Engineer: The target is a DUF370 domain-containing protein from Eubacteriales, possibly a single domain of it: MILHIGAREMVFLKDIVAIIRYEGLSQSKDGKSYLGELKAQNHLVDISGGRPSSLVVLKDGRCYLSAISAPTLLHRYEEGGLLDGDEQL

The starting binder is a nanobody, numbered sequentially along its chain: QVQLVESGGGLVQAGGSLRLSCAASGITFSIDEMAWYRQDPGKQRALVARIYTDGAANYDDSVKGRFTISRDNAKNTVHLQMNSLKPEDTAVYYCNAFIARTSRDYWGQGTQVTVSS

Modelled complex:
Amino acid sequence: MILHIGAREMVFLKDIVAIIRYEGLSQSKDGKSYLGELKAQNHLVDISGGRPSSLVVLKDGRCYLSAISAPTLLHRYEEGGLLDGDEQL
Amino acid sequence: QVQLVESGGGLVQAGGSLRLSCAASGITFSIDEMAWYRQDPGKQRALVARIYTDGAANYDDSVKGRFTISRDNAKNTVHLQMNSLKPEDTAVYYCNAFIARTSRDYWGQGTQVTVSS
Repeated sequence: MILHIGAREMVFLKDIVAIIRYEGLSQSKDGKSYLGELKAQNHLVDISGGRPSSLVVLKDGRCYLSAISAPTLLHRYEEGGLLDGDEQL
Repeated sequence: QVQLVESGGGLVQAGGSLRLSCAASGITFSIDEMAWYRQDPGKQRALVARIYTDGAANYDDSVKGRFTISRDNAKNTVHLQMNSLKPEDTAVYYCNAFIARTSRDYWGQGTQVTVSS
């Protein structure tokens, strides 16, 4: 099962740790510090085209900034995502 | 048979406006991304604007504030409102639809936009 996170990127649902609203992170002191640490570690991949709306956190420590809203991504996650077998055909 | 059909291109004076439209048919899955690309002779297609099902959009820096992308999910249509057009905007514009479920792109035939000084 996969989740489309924008810019033609898909991630496996099983690899997702968290889906977080960017606005909340970018407006808090702790959230800014967290984003700064991710950036310094080269763990932050920006696929938002300059308009981040959500942060997708993976088990391996990578994080994606997505233009797709966190409520939208979370709703899709809770519905079970897409069948990953269809992409291989 | 998936088809994307562009319309709305043409000749316009600098400072003018055009509205490009694209309708997708023959698609049985949700279209996750709809986009407009442009192509200059001898170059690869370049993203102009992209829009997701929730309305989130991205723009190339050269068109921000001048172009607006929109989509109608029920009709599988995407539009590009092109304002304050410049001669540099002259290109063939292509509609693109990306379906994440199949990892497939579909492309229109292209529509010429020509901006005269």

Where do they meet?

Analyst: The target offers strand residues H4, G6, M10 and S53, helix residues T72 and R76, and loops including A7–R8, S48–R51, A67–S69 and L82–Q88. The binder's CDR1 and CDR3 meet the patch around target H4, while CDR2 reaches from target A7 to S48, S69 and the helix. Structures and outcomes alike are computed from models of the interface, not measured. Each trial edits the template, meaning the best binder so far.

Engineer: Is D54T with N58Y, both in CDR2, an upgrade or a downgrade?

Analyst: A large predicted downgrade. In the template, D54 hydrogen-bonds to the backbone of target S69 and rests against T72, while N58 bonds to the target's S48 backbone. The variant has no reliable placement, and either edit could be responsible.

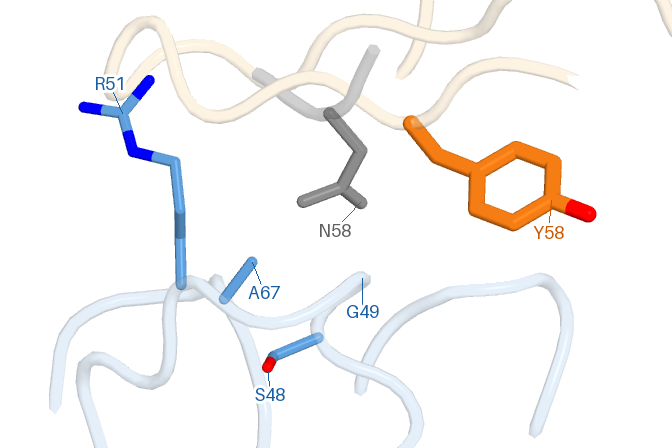
N58Y near target S48, G49, R51 and A67, with the old side chain gray, the new one orange and the target blue. Here and below, any dashes link polar atoms that lie close in one sampled model; the text goes by what most predictions agree on, which may be fewer bonds.

Engineer: What happens to binding with D54T alone?

Analyst: It likely falls sharply, again without a dependable complex, so this edit suffices. Threonine is neutral and branched, and probably cannot replace aspartate as an acceptor for the target's S69 backbone.

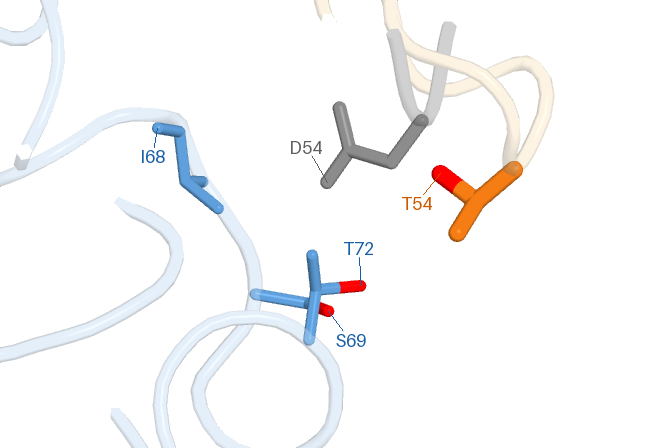
D54T near target I68, S69 and T72.

Engineer: Is D54P with R101V in CDR3 favourable?

Analyst: No, it is predicted to be very unfavourable, with no settled binding position. Proline cannot make D54's side-chain hydrogen bond and constrains the loop. R101 only grazes target L82, L83, D86 and E87, so I suspect position 54 more.

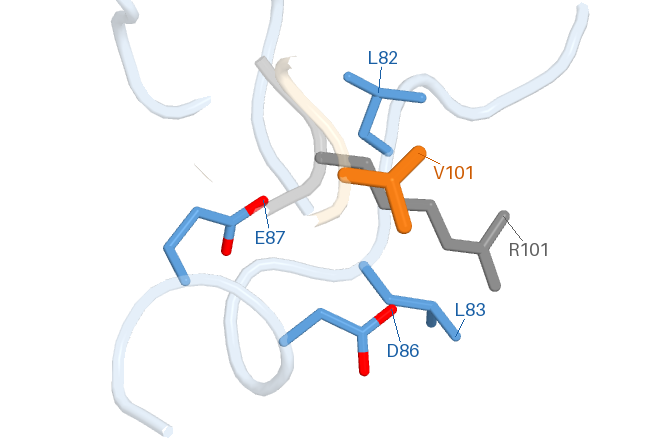
R101V laid onto the template's pose, near target L82, L83, D86 and E87.

Engineer: Is D32V in CDR1 with D54Q an upgrade or a downgrade?

Analyst: A steep downgrade in the model, which finds no convincing fit. Valine replaces an acid lying against target H4. Glutamine can accept hydrogen bonds, but may be too long for D54's place beside target S69.

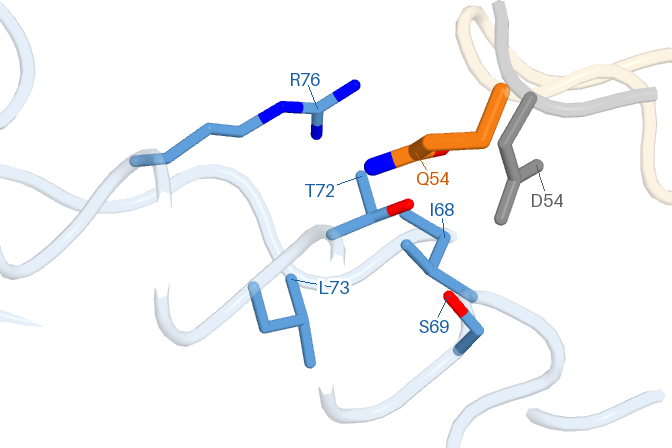
D54Q laid onto the template's pose, near target S69, T72 and R76.

Engineer: What happens with A56V in CDR2 and R101K?

Analyst: Binding is expected to drop heavily, and the placement becomes uncertain. A56 sits against target A67, where a branched, nonpolar group may fit poorly. Lysine keeps R101's charge, but the edits aren't separated.

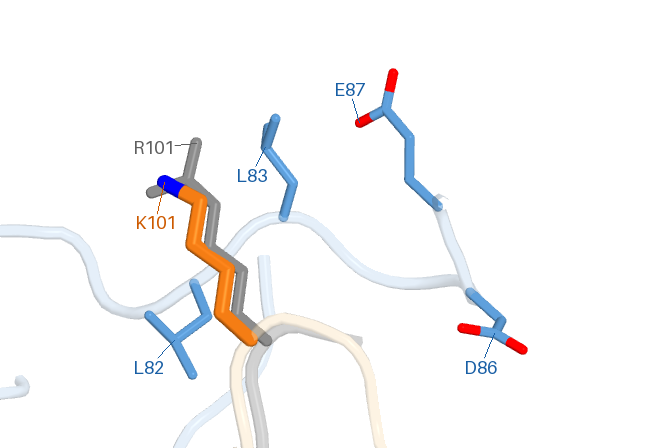
R101K near target L82, L83, D86 and E87.

Engineer: Is S30R in CDR1 favourable?

Analyst: Yes, the prediction is favourable, and it joins the template. S30 has no consistent target contact, whereas R30 lies against target R76. Both are positive, but arginines can stack their flat ends, and the added contact may outweigh the repulsion.

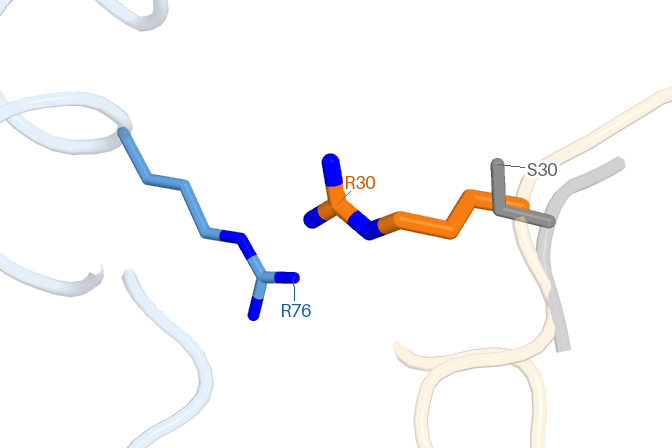
S30R near target R76.

Engineer: Is A56N with F98W in CDR3 an upgrade or a downgrade?

Analyst: A large predicted upgrade, and both edits carry forward. Where A56 simply touches target A67, N56 hydrogen-bonds to its backbone and to target S53. F98 covers target R8 and M10, and the broader W98 also reaches H4, while binder D32 loses its close contact there. Either edit or both could supply the gain.

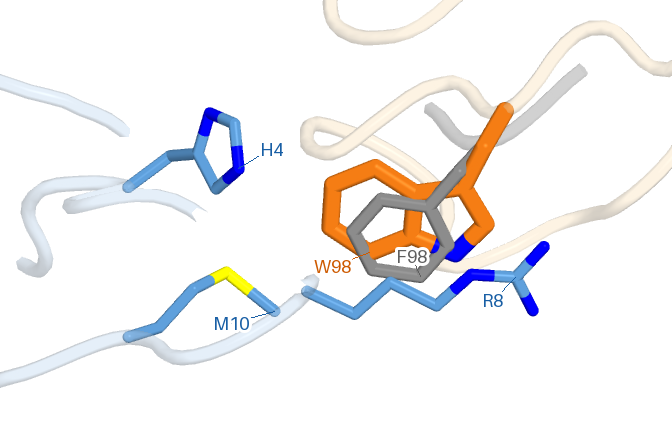
F98W near target H4, R8 and M10.

Engineer: What happens with W98Y and R101S?

Analyst: Binding likely goes down. Y98 keeps target R8 and M10 but loses H4, which binder D32 touches again. S101 settles against target L82, which R101 only brushes. These additions apparently don't replace tryptophan's reach, though the serine could share the blame.

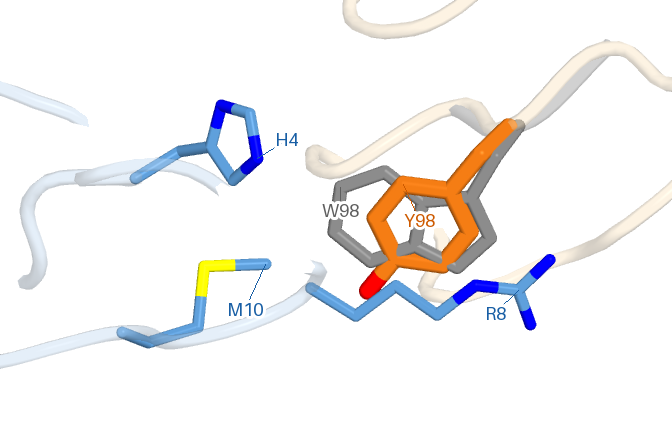
W98Y near target H4, R8 and M10.

Engineer: Is W98Q on its own favourable?

Analyst: No, it is strongly unfavourable as modelled, with no trustworthy arrangement. Glutamine removes the ring spanning target H4, R8 and M10. Together with the phenylalanine and tyrosine variants, this suggests the patch prefers a broad aromatic face.

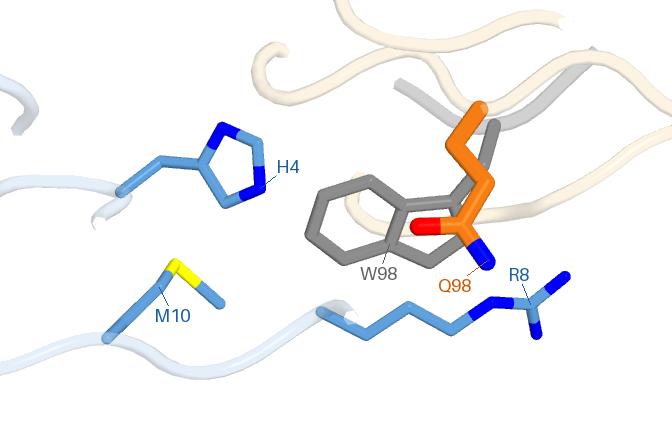
W98Q laid onto the template's pose, near target H4, R8 and M10.

Engineer: Is T53V in CDR2 with R101Y an upgrade or a downgrade?

Analyst: A large computed downgrade. T53 hydrogen-bonds to target R76, while valine, similar in shape but lacking the hydroxyl, hardly reaches it. Y101 gains contact with target L82 and a hydrogen bond to D86. The lost bond is the likelier cause, and the new contacts don't rescue the pair.

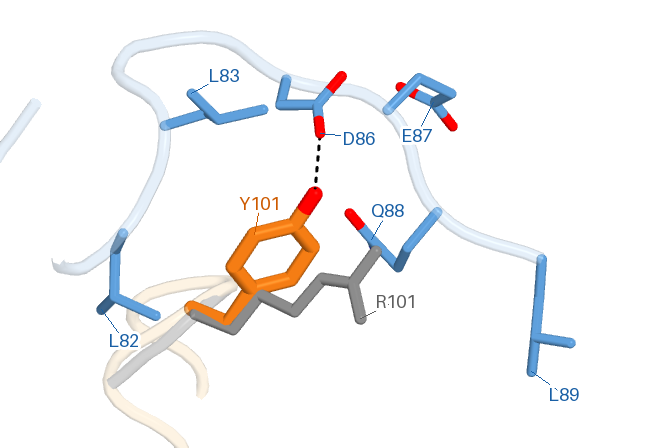
R101Y near target L82, D86 and Q88.

Engineer: What happens with R30N and D32Y?

Analyst: Predicted binding falls sharply, leaving no clear docking position. Asparagine probably lacks R30's reach along target R76. Tyrosine replaces a small acid, in light contact with target H4 and R76, with a bulky ring. Either could matter.

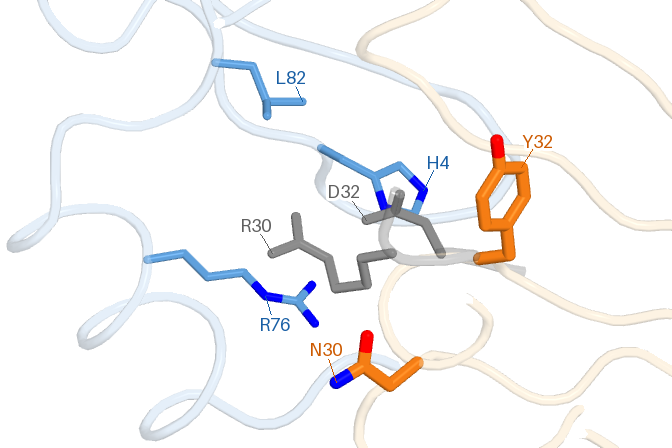
R30N and D32Y laid onto the template's pose, near target H4, R76 and L82.

Engineer: Is R30K with D32L favourable?

Analyst: No, it is predicted to be far worse, and its position is unresolved. Lysine keeps the positive charge without arginine's stacking surface. Leucine removes an acid that may ease the repulsion between binder position 30 and target R76.

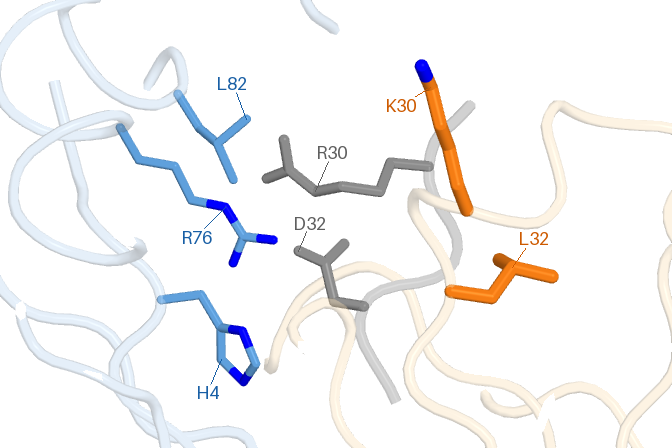
R30K and D32L laid onto the template's pose, near target H4, R76 and L82.

Engineer: Is D105S in CDR3 an upgrade or a downgrade?

Analyst: A major predicted downgrade, with no reliable complex. D105 forms a salt bridge with target R8, which neutral serine cannot do. As the only edit, it points to a need for negative charge here.

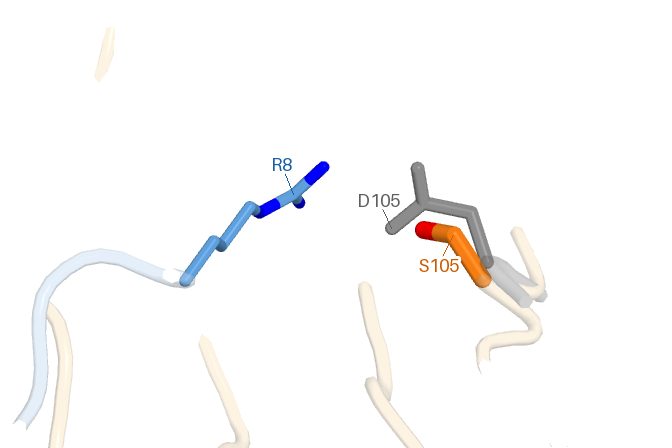
D105S laid onto the template's pose, near target R8.

Engineer: What happens with E33I in CDR1 and N58F?

Analyst: Binding likely drops a long way, and no placement is convincing. E33 hydrogen-bonds to target H4 and the backbone of A7 and R8, while N58 bonds to the target's S48 backbone. Neither hydrophobic replacement can make those bonds, so polar target groups may be left without partners.

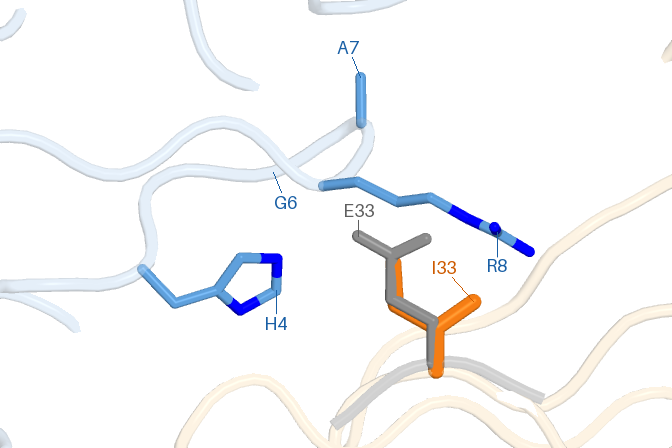
E33I laid onto the template's pose, near target H4, G6, A7 and R8.

Engineer: Is D54S with N58I favourable?

Analyst: No, the model strongly disfavours it and cannot place it reliably. In this template, D54 bonds to both the backbone and side chain of target S69. Serine is shorter and uncharged, and isoleucine cannot keep N58's bond to target S48.

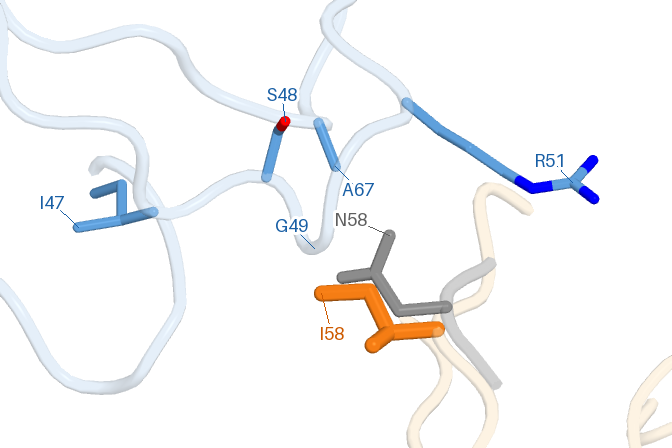
N58I near target S48, G49, R51 and A67.

Engineer: Is A100T with R101Y, both in CDR3, an upgrade or a downgrade?

Analyst: A large expected downgrade, without a dependable fit. A100 nestles against target H4 and M10, where threonine may be too bulky. Y101 allows a defined complex when paired with V53, which casts suspicion on T100, but both Y101 variants fare badly.

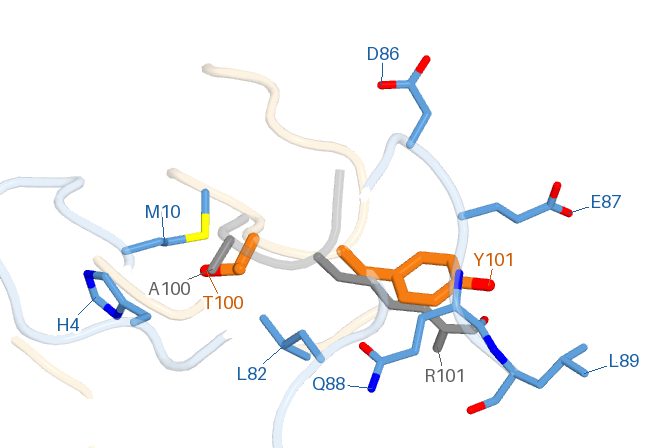
A100T and R101Y laid onto the template's pose, near target H4, M10, L82 and D86.

Engineer: What happens with D54N and R101L?

Analyst: Binding likely falls steeply, with the placement again uncertain. Asparagine nearly matches aspartate's shape, so the charge may matter for gripping target S69. However, leucine also removes R101's charge near target L82 and Q88, which could contribute.

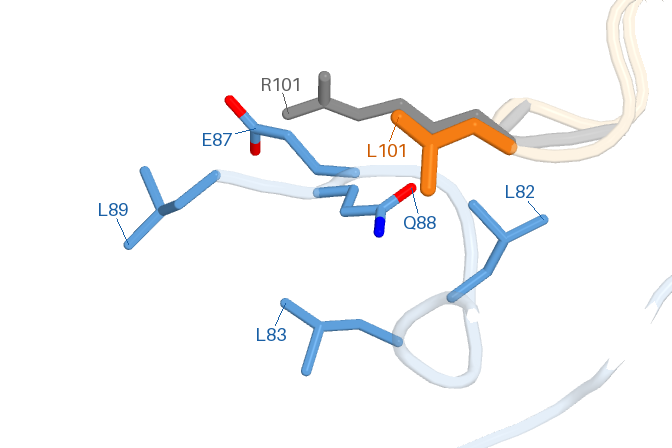
R101L laid onto the template's pose, near target L82, E87 and Q88.

Engineer: Is Y59D in CDR2 with D105E favourable?

Analyst: Yes, it is predicted to be favourable, and both enter the template. E105 keeps the salt bridge with target R8, using a longer side chain. Y59 has no consistent target contact, while D59 just reaches target R51 and may attract it. These small contact changes don't establish which edit helps.

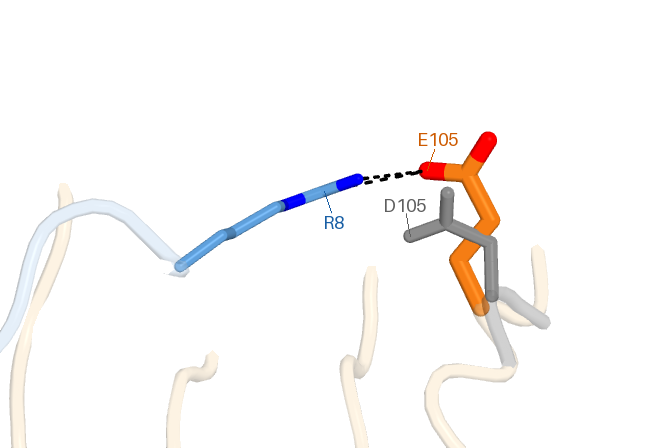
D105E near target R8.

Engineer: Is D32N with Y52L in CDR2 an upgrade or a downgrade?

Analyst: A large predicted downgrade, with no credible binding position. D32 now forms a salt bridge with target R76, which asparagine cannot keep. Y52 touches target H4, G6, A67 and I68 and hydrogen-bonds to the A7 backbone. Leucine lacks both its ring and its hydroxyl, so either loss could explain the result.

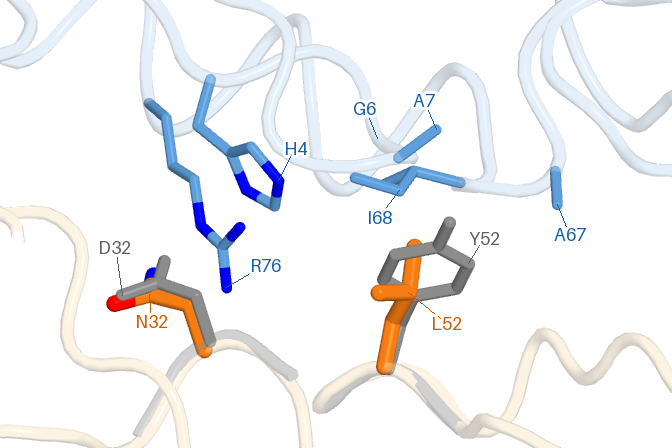
Y52L and D32N laid onto the template's pose, near target H4, A7, I68 and R76.

Engineer: Which design comes out best overall?

Analyst: The one carrying S30R, A56N, Y59D, F98W and D105E. It is predicted to bind far better than the start, with a confidently modelled interface. Its sequence is: QVQLVESGGGLVQAGGSLRLSCAASGITFRIDEMAWYRQDPGKQRALVARIYTDGNANDDDSVKGRFTISRDNAKNTVHLQMNSLKPEDTAVYYCNAWIARTSREYWGQGTQVTVSS

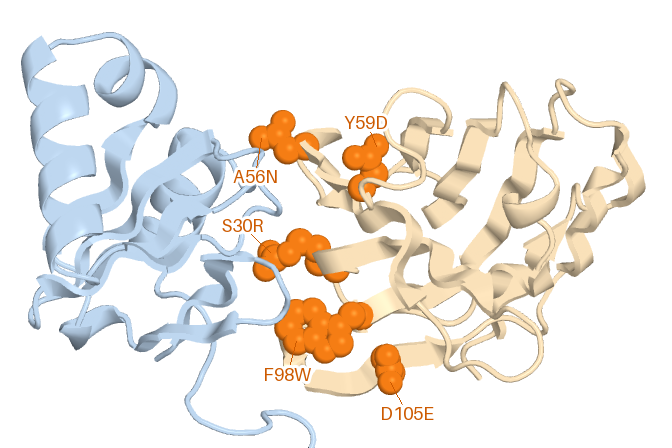
The whole final complex, with the target pale blue, the binder pale orange and side chains differing from the start as orange spheres.

Engineer: What does this target want from a binder?

Analyst: Around target H4, R8 and M10, the predictions favour a broad aromatic at binder position 98, ideally tryptophan, an acid at 105 and a small side chain at 100. Binder E33 and Y52 supply hydrogen bonds to the target's A7–R8 loop.

Along CDR2, they favour compact polar groups: D54 for target S69, N56 for target S53 and A67, and N58 for target S48. Around target R76, they favour binder T53's hydroxyl, D32's negative charge and R30's stacking surface. An acid at 59 may help near target R51.

They argue against neutralizing the binder's acids, shrinking its central aromatics or trading hydrogen-bonding groups for hydrophobic ones, and no variant replacing R101 improves on its template. The evidence is firmest at binder positions 30, 54, 98 and 105, where single edits isolate the effect.